Q: A methionine lies exposed on a helix of the target, an HTH luxR-type domain-containing protein from Rhodobacterales, with polar and positively charged residues nearby. The designs are 75-residue minibinders.

The target is: MLKADIDQLGVIANLLALYTAPPTPERPEGKVPLLYDFLTSRERDVLTALAKGMHNSEIAHELGITEVTVRMHTTGARKKMGATTRAQAIALALKRGLITV

The starting binder is: SQRMFEAMLALELAGAPPEQRPDVEAFMRVHFKEQMGVEPITPEETRVLEDFVDKYDEDTVFRFKTAAMFVVDNA

Computed backbone of the complex, before any changes:
Amino acid sequence: MLKADIDQLGVIANLLALYTAPPTPERPEGKVPLLYDFLTSRERDVLTALAKGMHNSEIAHELGITEVTVRMHTTGARKKMGATTRAQAIALALKRGLITV
Amino acid sequence: SQRMFEAMLALELAGAPPEQRPDVEAFMRVHFKEQMGVEPITPEETRVLEDFVDKYDEDTVFRFKTAAMFVVDNA
Repeated sequence: MLKADIDQLGVIANLLALYTAPPTPERPEGKVPLLYDFLTSRERDVLTALAKGMHNSEIAHELGITEVTVRMHTTGARKKMGATTRAQAIALALKRGLITV
Repeated sequence: SQRMFEAMLALELAGAPPEQRPDVEAFMRVHFKEQMGVEPITPEETRVLEDFVDKYDEDTVFRFKTAAMFVVDNA
């Protein structure tokens, strides 16, 4: 079995285990715990740029992604931290040391 | 990483309501392409992202966006 095939089987097994995990209040049905545990690298990049005062169009250009995708990362970070607004997500991320400016 | 993405897509489609599956597939493929950054997405592909975000609620968008990003981060 090739190393790439073994790595792919590992990904599939991890995904299957994630999907069969029972729901919790923090992880509703259809969501998996490992996918929602921490900010992704892009979520950190986007929050950091927002904290520096960059507009979504500037962030999109800098990261090579669309503005809609900037908004999706912002929303993802906000939900993971339990924030109700973008400003609150930035403030919490700074307070918790998840990003720096 | 393309093989990992196809496995994730298959699992997400199996868990999605059948009426959503074409929308979910289109969204996940464009989002993955954009995040891998090998080539720029087209204006038509940008519209796929916008349409999905406009049509579905934040929790649905979050689910499928996060699934695609999991593959990108572990590639």

What kind of evidence is there?

A: All structures and binding outcomes here come from computation, and none from measurement.

Q: The first variant changes E to Y at position 50 and M to Q at position 69. Binder E50 rests on target V68, and binder M69 on target T40, R42 and H73. How does the bound state respond?

A: It is predicted to be greatly destabilised. No reliable pose emerges. Glutamine may be too polar to replace methionine's packing, but either mutation could be responsible.

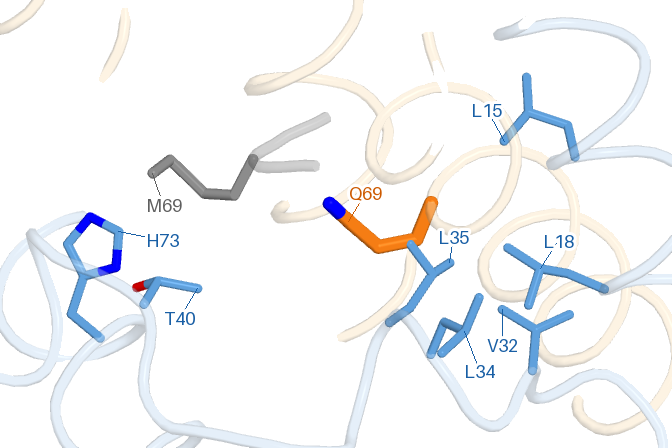
M to Q at position 69 near target T40 and H73, with the old side chain gray, the new one orange and the target blue. Each close-up shows one of several predicted models, with close polar atoms joined by dashes; the text goes by what most predictions agree on, which may be fewer bonds.

Q: Judge H to L at position 31 with K to Y at position 65. In helix 2, H31 grazes target T69, M72 and H73; in helix 4, K65 forms a salt bridge with target E43 and lies against M72 and H73. Does binding drop?

A: No, predicted binding climbs, and this becomes the current lead. Y65 hydrogen-bonds to target E43 and H73 and packs against both and M72, while L31 stays peripheral. Tyrosine plausibly suits this mixed surface by combining a ring with a hydroxyl, though the mutations share the credit.

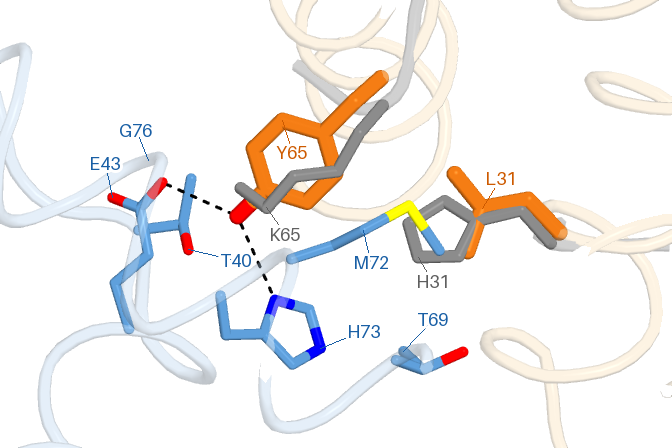
K to Y at position 65 and H to L at position 31, with target E43, M72 and H73.

Q: I'm tempted to skip F to Y at position 27 with T to N at position 46. F27 leans on target M72, and T46 on target T66. Would I miss a better binder?

A: No, predicted binding declines sharply. N46 still meets target T66, but Y27 only brushes M72. The added hydroxyl may fit poorly in that nonpolar contact.

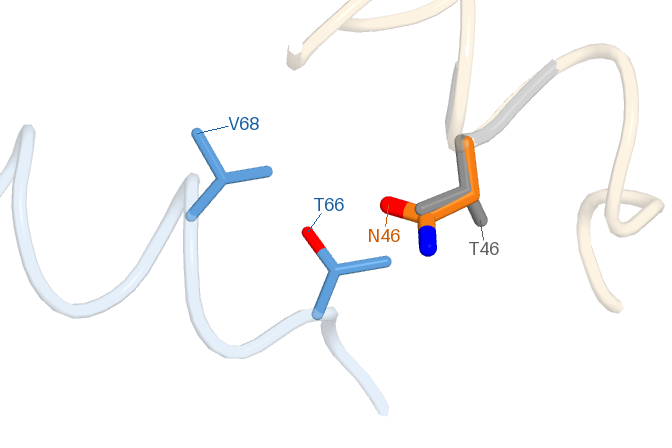
T to N at position 46, with target T66 and V68.

Q: Take M to H at position 69 and D to S at position 73. Binder M69 lies against target R42 and H73, and binder D73 against target T40. Is binding preserved?

A: No, it is predicted to fall heavily, with no dependable pose. Both polar replacements of M69 suggest a need for flexible nonpolar packing, although neither comes alone.

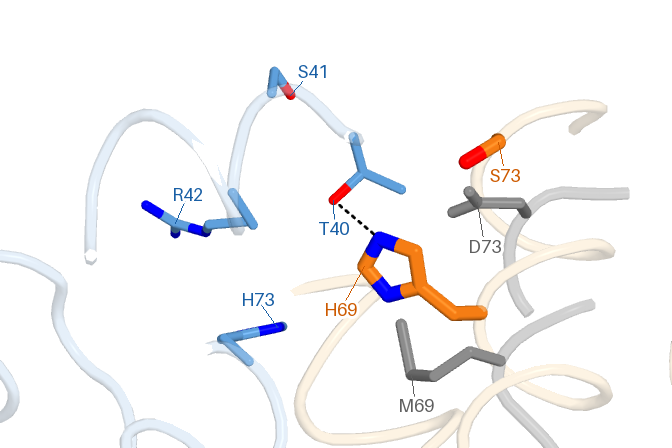
M to H at position 69 and D to S at position 73, with target T40, S41, R42 and H73.

Q: In helix 1, L11 has no lasting contact in the current lead, and E12 skims target Y19. Do L to Q at position 11 and E to L at position 12 improve the binder?

A: It appears not; predicted binding hardly changes, so the lead stays. The pose moves, bringing Q11 onto target A13 and L12 onto target L16 and T20. Other helix 1 contacts disappear, perhaps an even trade.

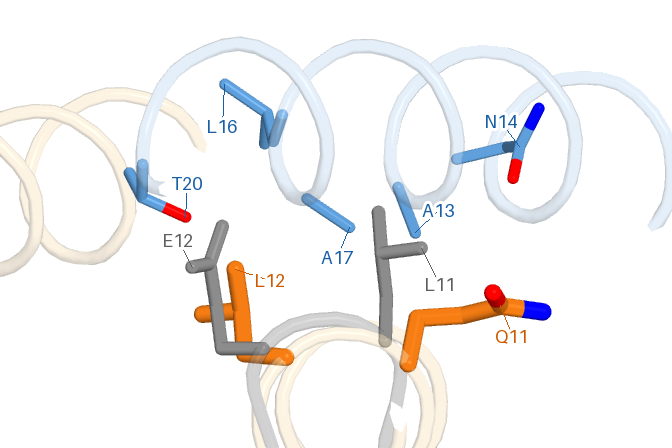
L to Q at position 11 and E to L at position 12, with target A13, L16 and T20.

Q: In helix 4, E58 forms salt bridges with target R78 and K79, and D59 with K79. Is E to Q at position 58 with D to Q at position 59 an improvement or a regression?

A: A predicted regression. The binder shifts, Q58 merely rests on target K79, and Q59 loses contact. Neutral amides probably cannot replace the attraction of acids to this positive patch.

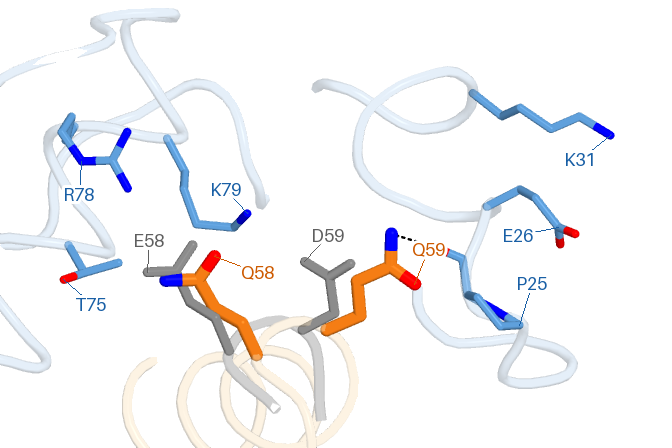
E to Q at position 58 and D to Q at position 59, with target T75, R78 and K79.

Q: Next come E to Q at position 12 and E to D at position 34. E12 skims target Y19. E34, in helix 2, touches target I65 and hydrogen-bonds to target T69 and to the side chain and backbone of T66. What happens to the bound state?

A: The model has it strongly destabilised. Q12 has no stable contact, and D34 keeps only the bond to target T69. Aspartate has the same charge but is probably too short to reach the rest.

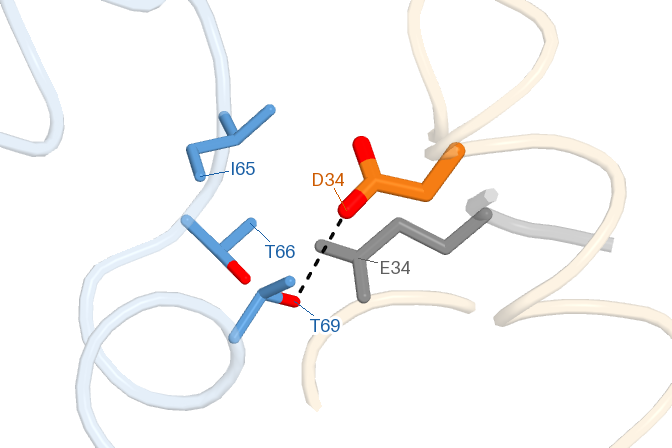
E to D at position 34, with target I65, T66 and T69.

Q: Judge E to I at position 34 alone, replacing that same hydrogen-bonding glutamate. Does binding drop?

A: Yes, steeply in the prediction, and no trustworthy pose remains. Isoleucine's side chain cannot accept hydrogen bonds, which likely leaves the target's threonines without a partner.

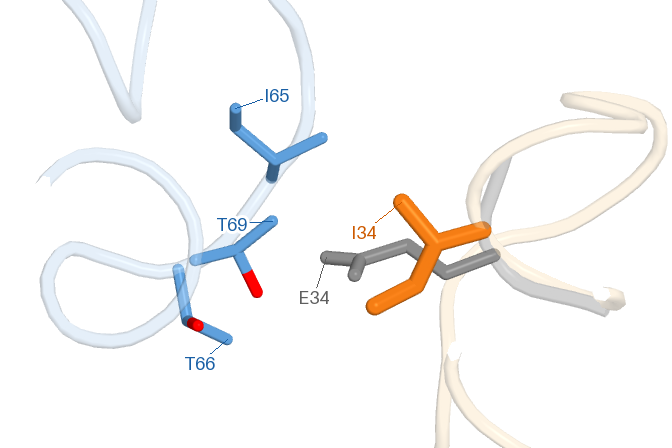
E to I at position 34, with target I65, T66 and T69.

Q: Would skipping L to E at position 11 with V to T at position 53 mean missing a better binder? L11 is out of contact, and V53, in helix 3, sits on target V68 and M72.

A: Yes, keep it; it is predicted to bind better and becomes the current lead. T53, similar to valine in shape, keeps the same partners. E11 has no regular partner, and helix 1 loses contacts with target D5, V11 and L15. The contacts don't explain the gain.

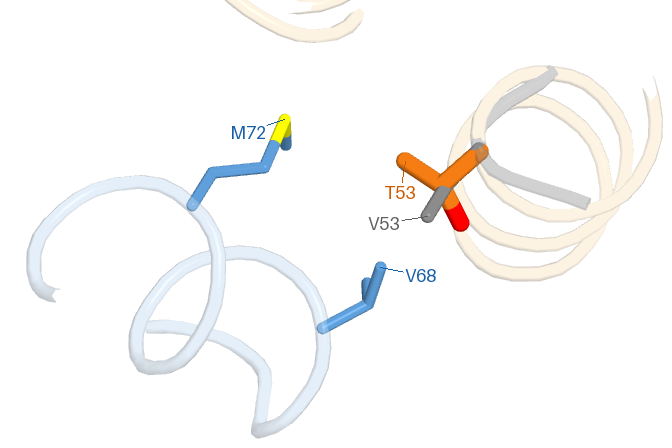
V to T at position 53, with target V68 and M72.

Q: Binder F70, in helix 4, now has no persistent target contact. Is binding preserved with F to Y at position 70?

A: Yes, it is essentially preserved in the model, and the lead is unchanged. Y70 also stays clear of the target, so its hydroxyl presumably has little to do.

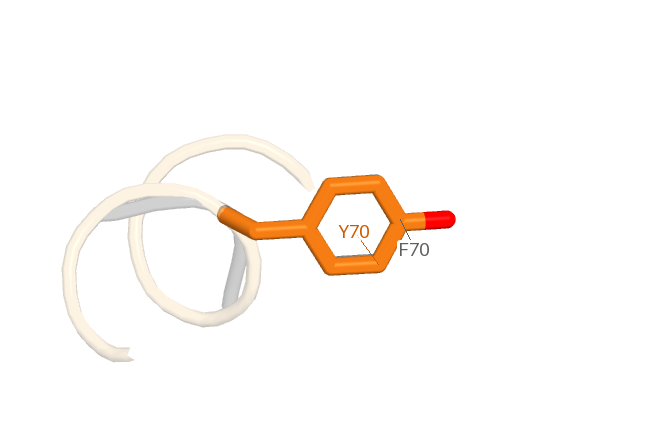
F to Y at position 70, with no target residue near enough to draw.

Q: D59 pairs with target K79. Is the binder improved by D to A at position 59?

A: It appears not; predicted binding worsens. The salt bridge goes, as does binder V61's contact with target M72, and gains around target S41 to E43 don't compensate. This single mutation suggests the acid matters even with E58 beside it.

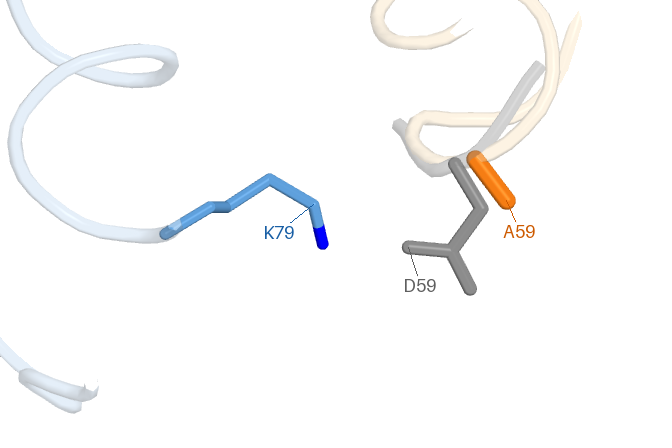
D to A at position 59, with target K79.

Q: Consider E to S at position 34 with D to E at position 73. Binder E34 bonds to target T66 and T69, and binder D73 touches target T40. Improvement or regression?

A: A large predicted regression. Binder E73 adds hydrogen bonds to target S41, but S34 loses its hold, and packing by binder T53 and V61 thins. Serine is probably too short to stand in for glutamate.

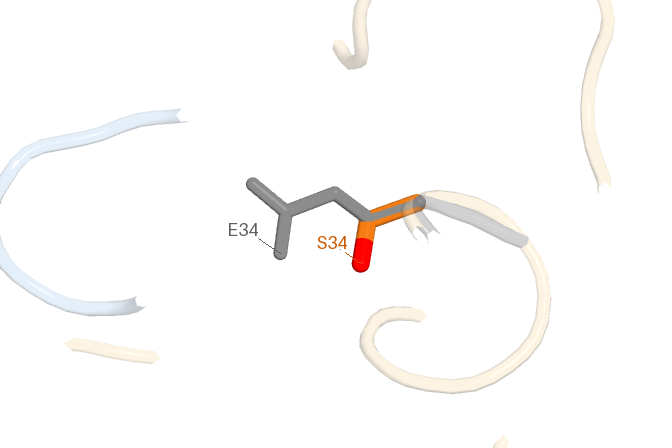
E to S at position 34, with no target residue near enough to draw.

Q: How does D to E at position 73 alone affect the bound state, starting from that same contact with target T40?

A: It is predicted to be stabilised, making this the current lead. Binder E73 keeps target T40 and hydrogen-bonds to the backbone and side chain of S41, apparently thanks to its extra reach. That points to the serine at position 34 as the previous variant's problem.

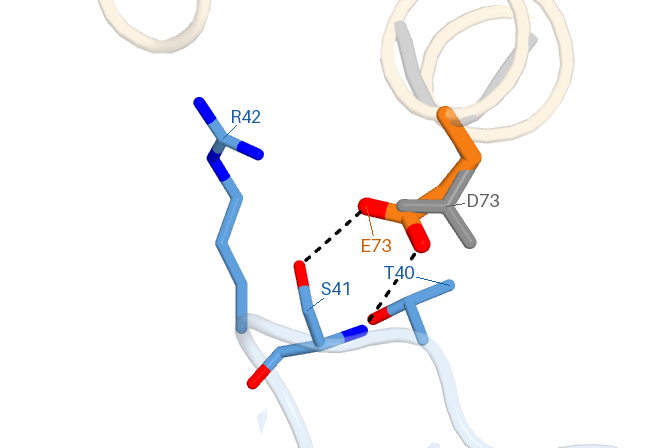
D to E at position 73, with target T40, S41 and R42.

Q: Judge V to G at position 72 with E to R at position 73. Binder V72 has no consistent target contact, while E73 bonds to target S41. Does binding drop?

A: Yes, the predicted drop is severe, and the pose becomes uncertain. Arginine cannot accept those hydrogen bonds and brings positive charge near target R42. Glycine may also loosen helix 4.

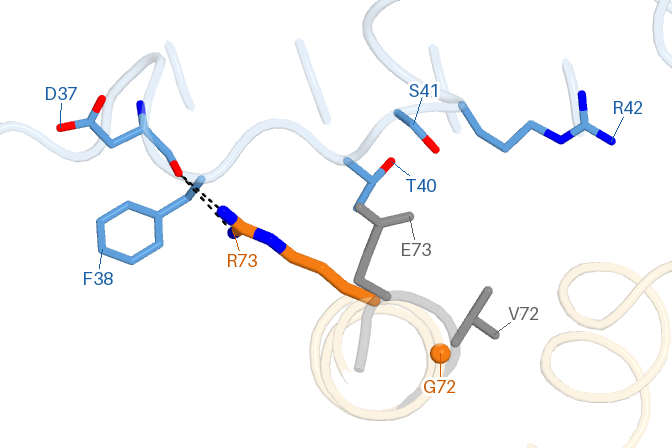
E to R at position 73 and V to G at position 72, with target T40, S41 and R42.

Q: I could leave out F to Y at position 64 with Y to K at position 65. F64 is off the interface; Y65 bonds to target E43 and H73 and covers M72. Would I miss a better binder?

A: No, binding is expected to decline. The pose shifts and Y64 stays out of contact. K65 restores the salt bridge with target E43 but lacks the hydrogen bond to H73, consistent with tyrosine being the better fit.

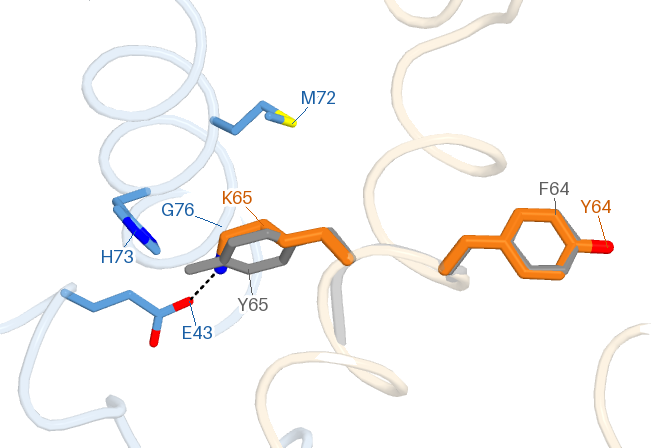
Y to K at position 65 and F to Y at position 64, with target E43, M72 and H73.

Q: F27 meets target M72, and L49, in helix 3, meets target V68. Is binding preserved with F to V at position 27 and L to F at position 49?

A: No, the model shows it much reduced and finds no convincing pose. Both positions stay nonpolar, so shape may matter: valine could leave a gap, or phenylalanine could crowd target V68.

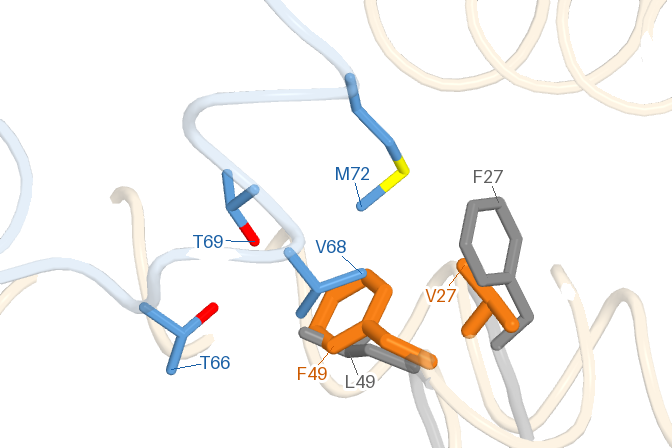
L to F at position 49 and F to V at position 27, with target V68 and M72.

Q: T53 sits on target V68 and M72, and D59 pairs with target K79. Do T to D at position 53 and D to S at position 59 help?

A: It appears not; predicted binding worsens greatly. In a shifted pose, D53 keeps target V68 and gains a salt bridge with R71 but leaves M72, while S59 loses K79. The new charge pair seemingly cannot repay those losses.

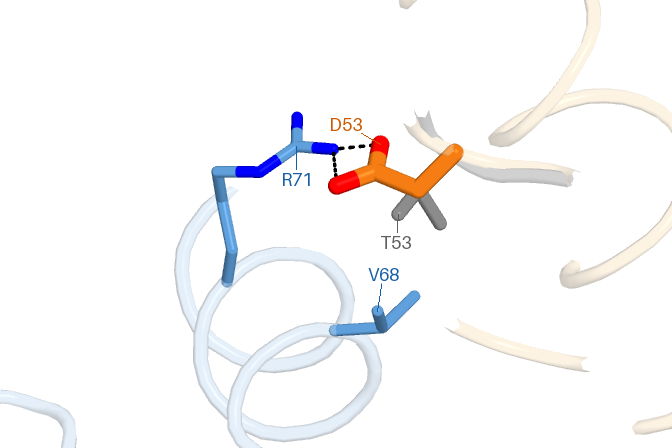
T to D at position 53, with target V68 and R71.

Q: E50, in helix 3, rests on target V68. Is E to F at position 50 an improvement or a regression?

A: A regression, by prediction. The binder moves, and F50 only grazes target V68 and R71. A bulky ring may sit poorly here, which would also fit the earlier variant carrying tyrosine.

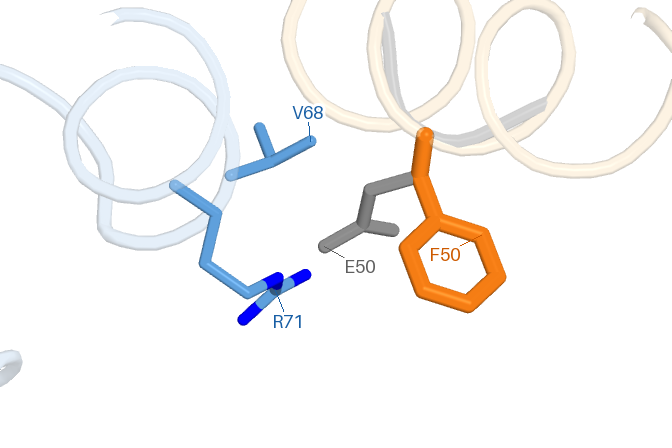
E to F at position 50, with target V68 and R71.

Q: L31 lightly touches target T69 and M72, and E34 bonds to target T66 and T69. How do L to S at position 31 and E to I at position 34 affect the bound state?

A: It is heavily destabilised in the model, with no credible pose. Isoleucine at position 34 does that alone, so little can be inferred about the serine.

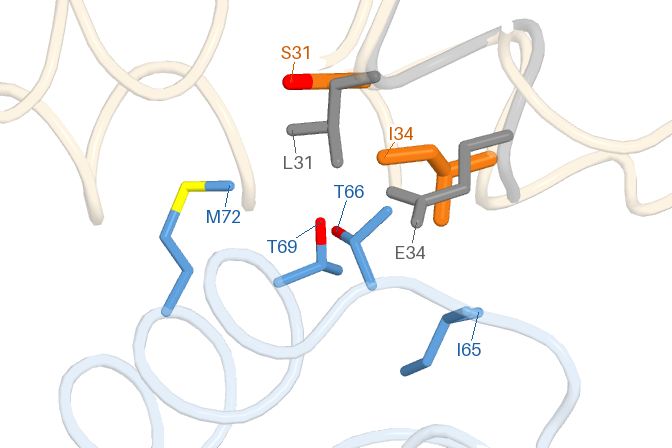
E to I at position 34 and L to S at position 31, with target I65, T66, T69 and M72.

Q: Which design comes out best?

A: The current lead, which carries L to E at position 11, H to L at position 31, V to T at position 53, K to Y at position 65 and D to E at position 73. It is predicted to bind far better than the start, with a confidently modelled interface.

Its sequence is: SQRMFEAMLAEELAGAPPEQRPDVEAFMRVLFKEQMGVEPITPEETRVLEDFTDKYDEDTVFRFYTAAMFVVENA

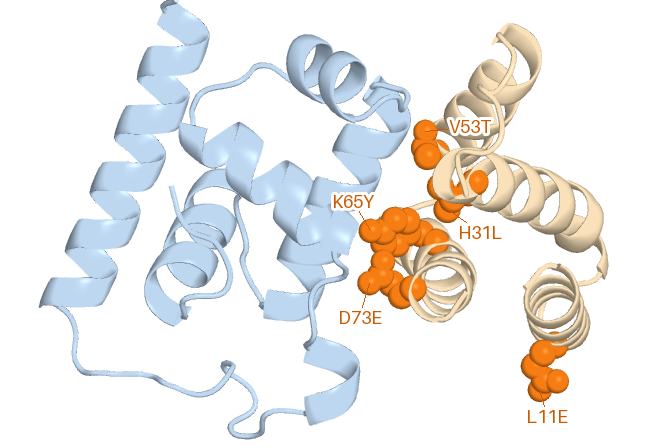
The final complex, with the target pale blue, the binder pale orange and side chains that differ from the start as orange spheres.

Q: What does this target want from a binder?

A: The predictions favor a snug, uncharged centre with well-placed acids around it. Binder F27, T53 and V61 cover target M72, while L49 and T53 meet target V68. Tyrosine at position 65 links target E43, M72 and H73, and methionine at position 69 lies against target T40 and H73.

Among the acids, the predictions favor glutamate at position 34 for target T66 and T69, glutamate at position 73 for target S41, and negative charge at positions 58 and 59 for target R78 and K79. Helix 1 and position 70 appear more forgiving.

They disfavor shortening E34 or making it nonpolar, neutralising D59, and putting a ring at position 50. With less certainty, since these mutations come in pairs, they also disfavor polar replacements for M69, arginine at position 73, aspartate at position 53, and reshaping F27 or L49.